Researcher: The target is the Sphingomonadales ribosome-associated heat shock protein implicated in the recycling of the 50S subunit.

Target sequence: MRLDRLLVYLRLARTRSRACAFIEEGHIRLNGRHVRRAKEEIGIGDILVLPWGDGVRIIEILSLPDRRGPPGMARSHYRELDRSAQSAIAPNQTDD

Starting nanobody, numbered sequentially: QVQLQESGGGLVQAGGSLRLSCATSTHSDGIAIMAWFRQAPGKEREFVAVLLLRSGSTDYANSVKNRFTISRDNAKNTVYLQMNSLKPEDTAVYYCAASDFDLLVTVEKLYINWGQGTQVTVSS

Backbone model:
Amino acid sequence: MRLDRLLVYLRLARTRSRACAFIEEGHIRLNGRHVRRAKEEIGIGDILVLPWGDGVRIIEILSLPDRRGPPGMARSHYRELDRSAQSAIAPNQTDD
Amino acid sequence: QVQLQESGGGLVQAGGSLRLSCATSTHSDGIAIMAWFRQAPGKEREFVAVLLLRSGSTDYANSVKNRFTISRDNAKNTVYLQMNSLKPEDTAVYYCAASDFDLLVTVEKLYINWGQGTQVTVSS
Repeated sequence: MRLDRLLVYLRLARTRSRACAFIEEGHIRLNGRHVRRAKEEIGIGDILVLPWGDGVRIIEILSLPDRRGPPGMARSHYRELDRSAQSAIAPNQTDD
Repeated sequence: QVQLQESGGGLVQAGGSLRLSCATSTHSDGIAIMAWFRQAPGKEREFVAVLLLRSGSTDYANSVKNRFTISRDNAKNTVYLQMNSLKPEDTAVYYCAASDFDLLVTVEKLYINWGQGTQVTVSS
């Protein structure tokens, strides 16, 4: 399934145009690698890392949606992997 | 392309200690986290420990907390896993993994560089 359509169907982007812009920024990861193409193919079991606010959301795709359904249906297609660990601690300036 | 090489595996009696090493290539630019995973016979590969290189922050699997310590040697681009109070259930192939992802993550699919593994066997 195309990534741009998936983001819209999961209610992670409001429109196809916004989904495309979001992907093309190059900050989304698929299975650890950066992706930039809106037509990137997504399957069941894939891990997406999405920039979100000041941090990220990490989601595992459990099933592929066939439409933009209600919010509860959208959330049933993925599970959120809880990542509370942050890089907010002071930078290690001696690691050059 | 980053290359990872584990060493330090072997046979040890229960209650003993081992230190694993993971050497990176001299061109380790872009690595932000390094982790250890392990795979016991007949089991799926599981997370052990992760280190954020920038800050020194760490996270551990519950099964190894207070027994294992992940650390680094800044001068040699080497990450270590100190394993103390070893148990037979710690027997596994241990893998070093790396990512340019700047957060402590425990999900193996987010690691794109892997070593070949080193065997650790803990006898009772």

Modeller: All structures and binding outcomes here are computed, not measured.

Researcher: Would swapping the starting design for the F101M variant improve our binder?

Modeller: Yes, a predicted improvement, so it becomes the working design. In the binder's CDR3 loop, Phe101 rests against target Arg29, Val49 and Ile58. Methionine keeps Arg29 and Val49, and the pose shifts. Its flexible chain may let the loop settle better, though the contacts alone don't explain the gain.

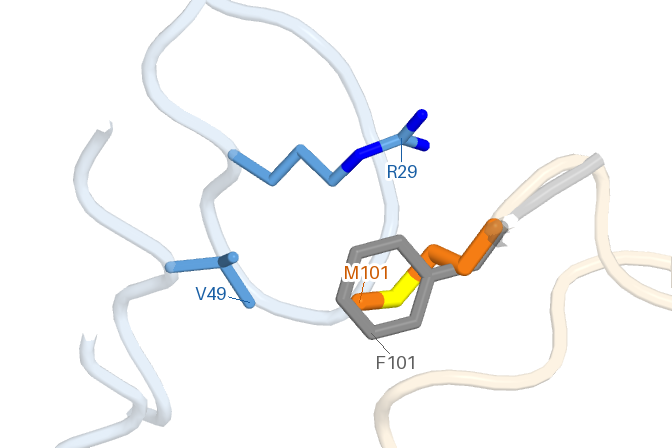
F101M beside target Arg29 and Val49, with the old binder laid onto the new pose; old side chains are gray, new ones orange and target residues blue. Only one of the repeated predictions is pictured each time, with dashes for its possible hydrogen bonds; a bond that most other predictions lack is treated as absent in the text.

Researcher: How would binding shift if the binder took on L103Y+L104I+V105L?

Modeller: It is predicted to weaken, so these CDR3 changes are dropped. Tyr103 leans on target Val56 and Arg83, which leucine only grazes. Ile104 newly brushes target Arg83 and Ser87, while position 105 still skims Ile58. The added contact leaves the loss unexplained.

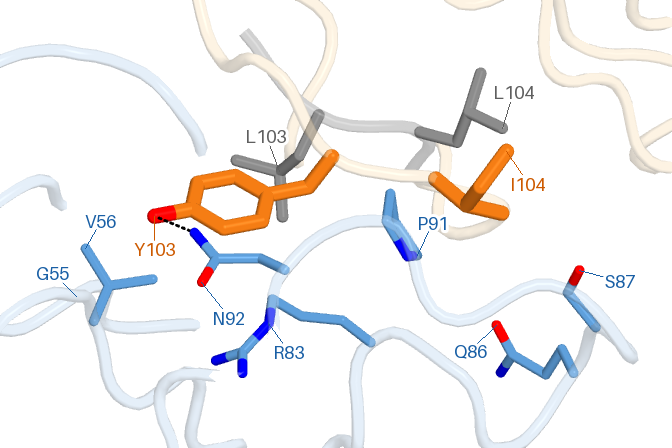
L103Y and L104I with target residues including Val56, Arg83 and Ser87.

Researcher: Can M101W+L103P+L104N+V107S be regarded as beneficial?

Modeller: No, it is predicted to be highly detrimental. The variant cannot be placed reliably, so its contacts are unknown. Tryptophan may crowd Met101's spot by target Arg29 and Val49, proline may distort CDR3, and serine may forfeit Val107's hydrophobic contact with target Ile47 and Leu81.

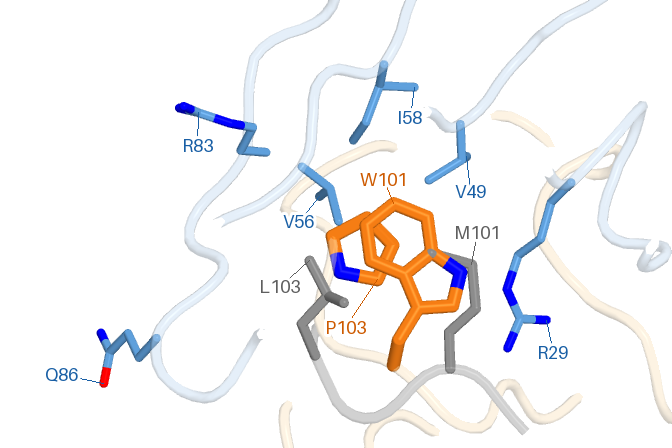
M101W and L103P with target residues including Arg29, Val49, Val56 and Arg83.

Researcher: Is D59N+L104V+V105I+I112V a gain or a loss for binding?

Modeller: A predicted gain, and all four changes carry forward. Val104 meets target Ser84, where leucine has no stable partner. Position 105 trades a light touch on target Ile58 for one on Arg83, Val112 keeps target Gly32, and position 59 in CDR2 stays unengaged. The shorter Val104 may fit better, but its effect isn't isolated.

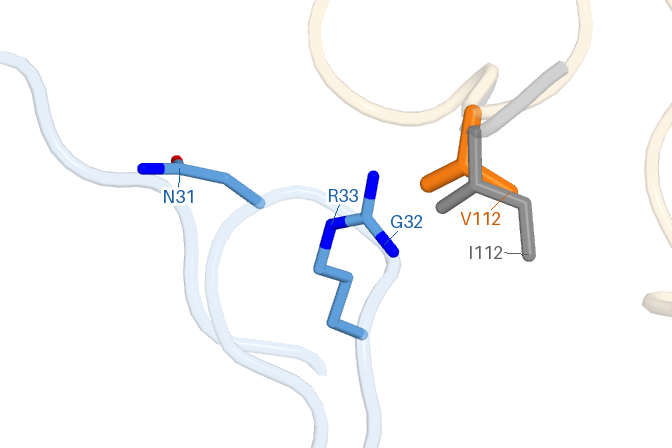
I112V beside target Asn31, Gly32 and Arg33.

Researcher: What does L103R+T106V+K109R+L110Y do to binding?

Modeller: It greatly weakens predicted binding and leaves the pose uncertain. In the working design, Leu103 contacts target Arg83, Thr106 and Lys109 hydrogen-bond to the target backbone at Ser84 and Gly45 respectively, and Leu110 nestles among target Asn31, Ile47, Val49 and Ile58. Charge repulsion at 103, the missing hydroxyl at 106 or extra bulk at 109 and 110 could each contribute.

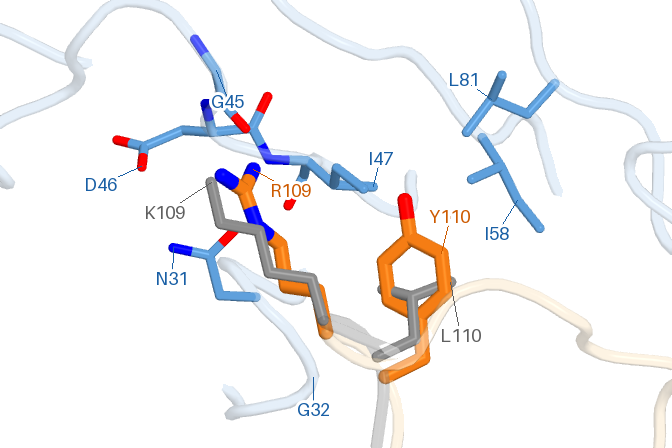
L110Y and K109R laid onto the earlier pose, near target Asn31, Gly45, Ile47 and Ile58.

Researcher: Would the T106Q+K109T+L110G variant improve on the working design?

Modeller: No, it is a large predicted setback, without a dependable pose. Both of those hydrogen-bonding residues change. Thr109 is probably too short to reach target Gly45, and glycine removes the hydrophobic side chain with which binder Leu110 covers the target's strands.

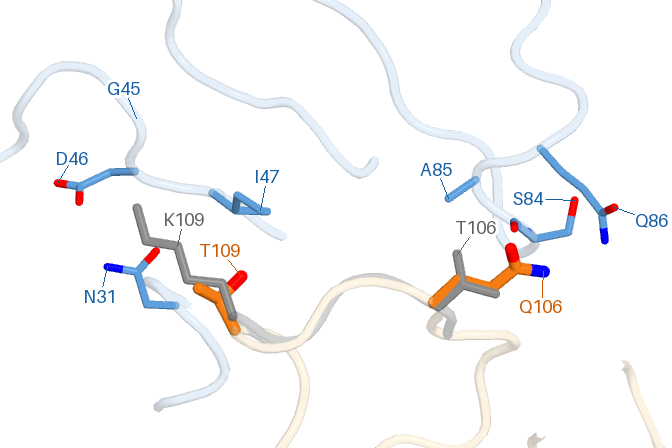
K109T and T106Q laid onto the earlier pose, near target Gly45, Ile47, Ser84 and Ala85.

Researcher: How would binding shift with D29S+N59D+M101L+V104L?

Modeller: It is expected to weaken. Leu101 keeps methionine's partners, Asp59 gains a hydrogen bond to target Ser84, and binder position 29 in CDR1 remains out of contact. Leu104 only grazes target Arg83 and Ser84, so losing valine's closer fit against Ser84 may be part of the cost.

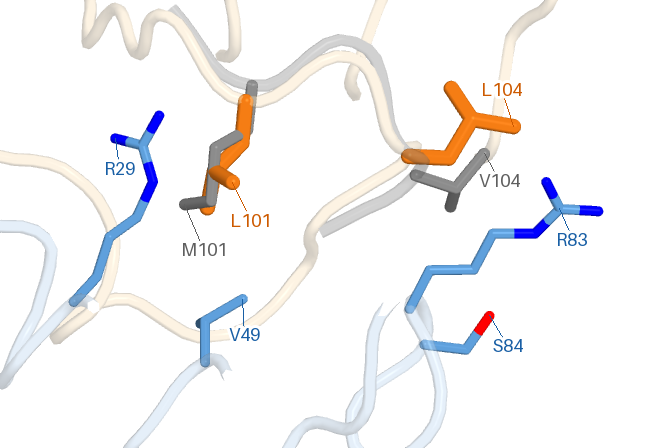
M101L and V104L with target Arg29, Val49, Arg83 and Ser84.

Researcher: Is N59L+V104P+I105L+V112L beneficial for engaging the target?

Modeller: No, it is predicted to make little difference, and the working design stays. Although the pose moves, Pro104 retains target Ser84 and Leu112 retains Gly32. Leu59 brushes target Gln86, and Leu105 brushes Ile58 instead of Arg83. These positions seem to tolerate some nonpolar swaps, unless opposing effects cancel.

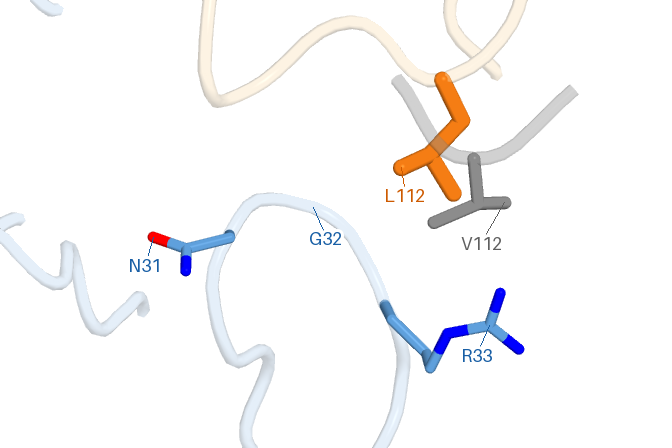
V112L beside target Asn31, Gly32 and Arg33.

Researcher: Would you call N59D+M101F+V104L+I105L a gain or a loss?

Modeller: A large predicted loss, which the contacts explain poorly. Asp59 gains a hydrogen bond to the backbone of target Ala85, Phe101 adds target Val56, and Leu105 sits more firmly on Arg83, while Leu104 loosens from Ser84. Restoring phenylalanine does undo the first trial's change, which may contribute.

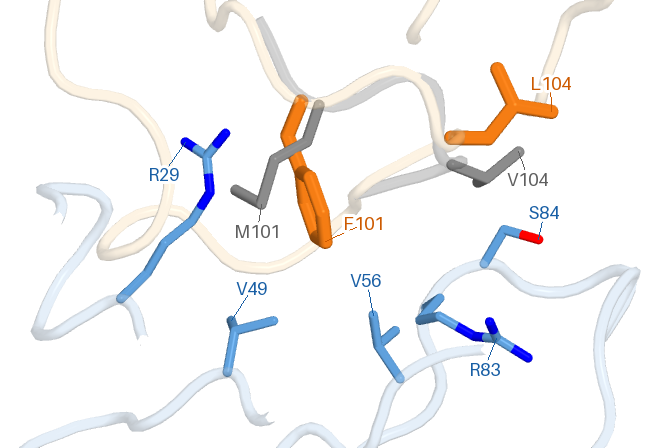
M101F and V104L with target Arg29, Val49, Val56, Arg83 and Ser84.

Researcher: What does V104R+I105P+L110F do to binding?

Modeller: Predicted binding falls sharply, and no trustworthy pose emerges. Phenylalanine may be too bulky for Leu110's place against target Ile47, Val49 and Ile58. Equally, Arg104 brings positive charge near target Arg83, and Pro105 restricts the loop's backbone.

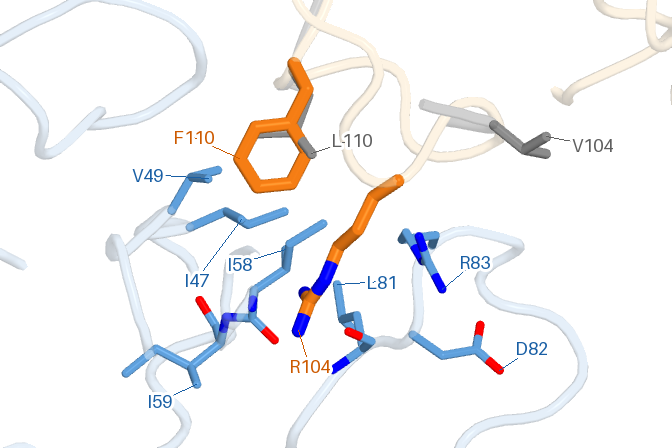
L110F and V104R laid onto the earlier pose, near target Ile47, Val49, Ile58 and Arg83.

Researcher: Would K109L alone improve the working design?

Modeller: No, it is a major predicted setback. Leucine still lies against target Ile47 but loses Asn31 and the hydrogen bond to the Gly45 backbone. Lysine offers both a hydrocarbon stem and an amino tip, and this result suggests that hydrophobic contact alone is not enough here.

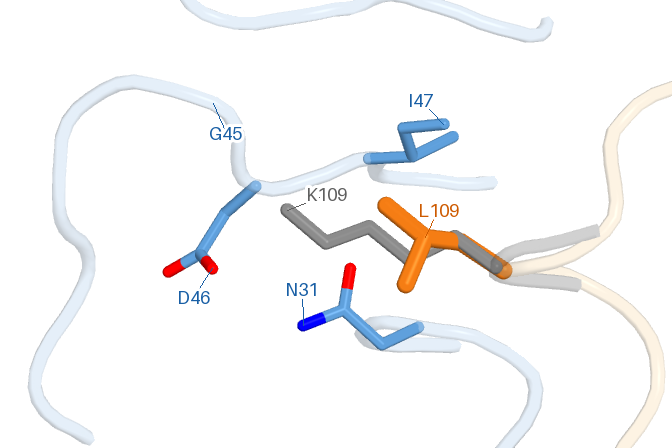
K109L with target Asn31, Gly45, Asp46 and Ile47.

Researcher: How would binding respond to N59L+L103F+E108A?

Modeller: It is predicted to strengthen, and all three changes join the working design. Leu103 reaches only target Arg83, whereas Phe103 also covers Val56 and Ile58, although binder Leu110 gives up Ile58. Leu59 now skims target Ser84, and position 108 has no lasting contact either way. An aromatic ring on the hydrophobic strands is a plausible cause, but the other changes may share the credit.

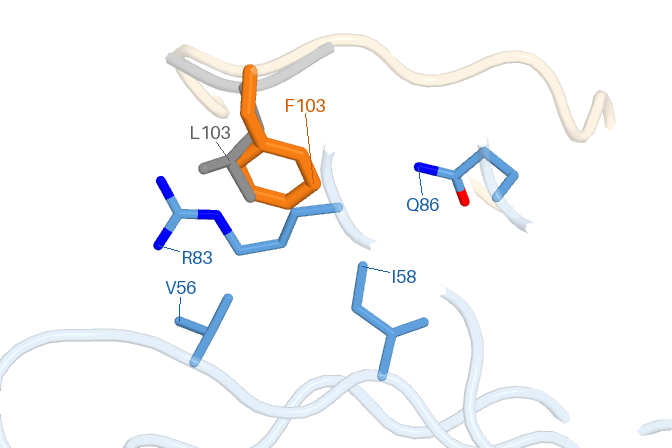
L103F with target Val56, Ile58, Arg83 and Gln86.

Researcher: Can D100W+F103E+K109L be considered beneficial?

Modeller: No, it is computed to be very detrimental, with no reliable placement. It removes the charge behind Asp100's salt bridge to target Arg29, puts a carboxylate where Phe103 meets hydrophobic residues, and repeats K109L, already costly by itself.

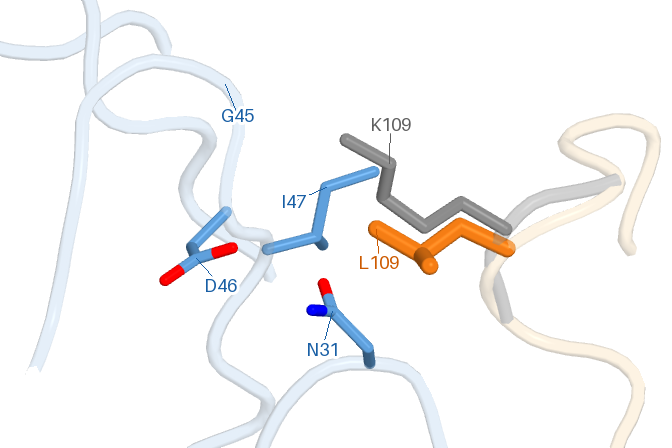
K109L laid onto the earlier pose, with target Asn31, Gly45, Asp46 and Ile47.

Researcher: Is D100Y on its own a gain or a loss?

Modeller: A large predicted loss. Aspartate pairs with target Arg29, while the tyrosine variant has no convincing pose. A bulky, neutral ring cannot replace that salt bridge, which suggests that the small acidic side chain helps anchor CDR3.

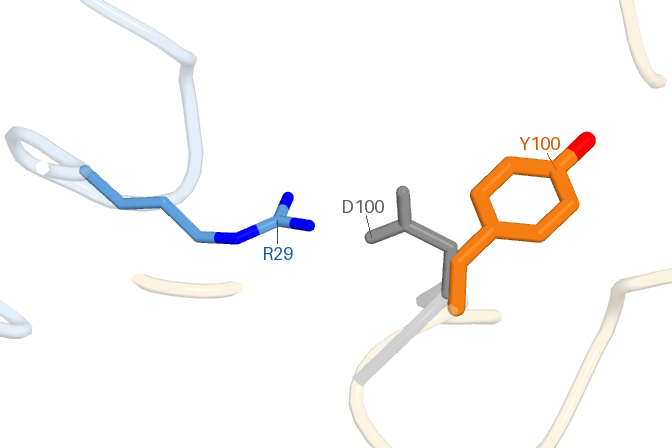
D100Y beside target Arg29.

Researcher: What does D100K+I105T+V112S do to binding?

Modeller: It weakens modelled binding severely. Lys100 reverses the charge and loses target Arg29, and Ser112 loses valine's contacts with target Gly32 and Arg33. In the shifted pose, binder Phe103 leaves target Arg83 and takes over Val49 from Met101. Binder Thr105 and Thr106 gain hydrogen bonds to target Asp82, apparently too little to compensate.

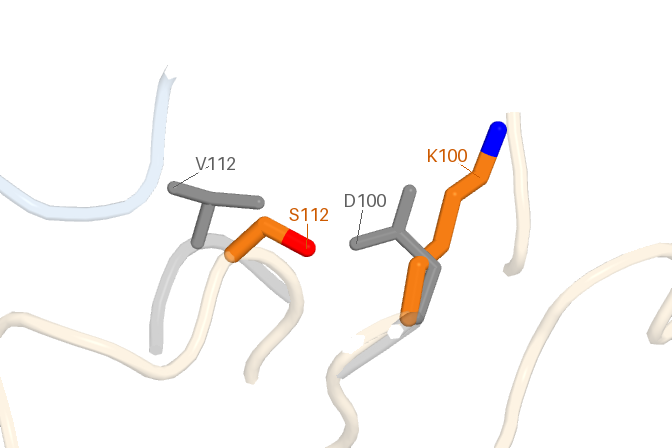
V112S and D100K, with the old binder laid onto the new pose and no target residue close enough to draw.

Researcher: Would switching to L59Y+V104T+I105V+V107P improve the binder?

Modeller: No, a predicted setback. The pose shifts and Tyr59 hydrogen-bonds to the backbone of target Gln86, but Thr104 loses valine's contact with Ser84 and its backbone hydrogen bond to Gln86. Val105 has no steady partner, Pro107 trades target Gln86 for faint contact with Ile47 and Leu81, and binder Met101 loses target Val49. The CDR3 losses probably outweigh the new bond.

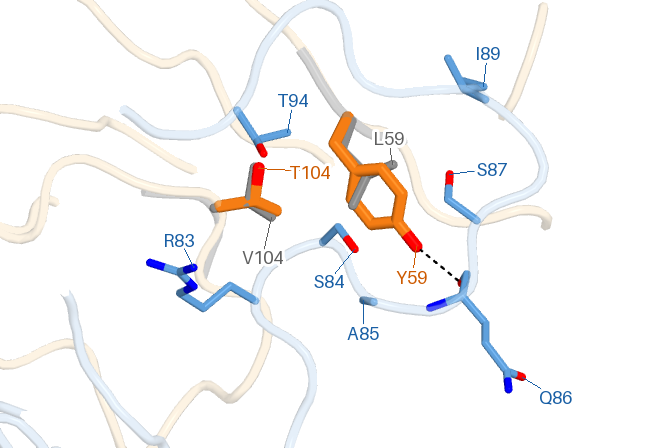
L59Y and V104T near target Arg83, Ser84, Ala85 and Gln86, with the old binder laid onto the new pose.

Researcher: Which design comes out best overall?

Modeller: The one from the twelfth trial, carrying D59L+F101M+L103F+L104V+V105I+E108A+I112V relative to the start. It is predicted to bind far better than the starting nanobody, with moderate confidence in its interface.

Final sequence: QVQLQESGGGLVQAGGSLRLSCATSTHSDGIAIMAWFRQAPGKEREFVAVLLLRSGSTLYANSVKNRFTISRDNAKNTVYLQMNSLKPEDTAVYYCAASDMDFVITVAKLYVNWGQGTQVTVSS

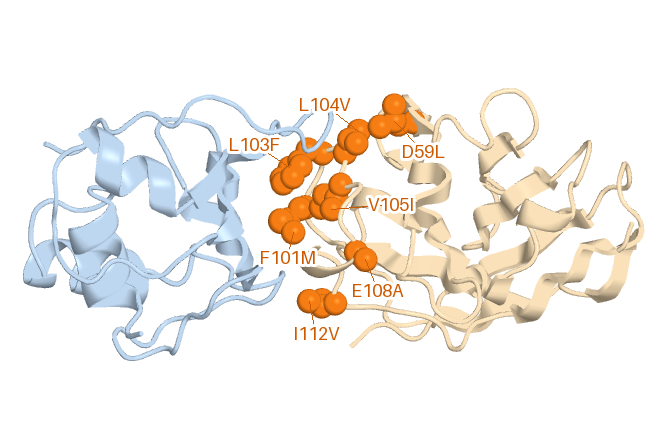
The final complex, with the target pale blue, the binder pale orange and side chains that differ from the start as orange spheres.

Researcher: What does this target want from a binder?

Modeller: The predictions favor a CDR3 that combines polar anchors with hydrophobic cover. Single changes give the clearest evidence: Asp100 for the salt bridge to target Arg29, Lys109 for reaching the target's Gly45 backbone, and methionine over phenylalanine at 101, against target Arg29 and Val49.

Grouped changes, less conclusively, favor Phe103 on target Val56, Ile58 and Arg83, a compact nonpolar residue at 104 by target Ser84, Leu110 on target Asn31 and Ile47, and an aliphatic residue at 112 by target Gly32. Binder Thr106 and Val107 complete the interface at target Gln86.

The predictions disfavor aromatic or positive residues at 100 and leucine at 109. Combinations with charge or proline at 103, or glycine or an aromatic ring at 110, also fare badly. Extra contacts elsewhere are no guarantee of better predicted binding, so preserving the anchors comes first.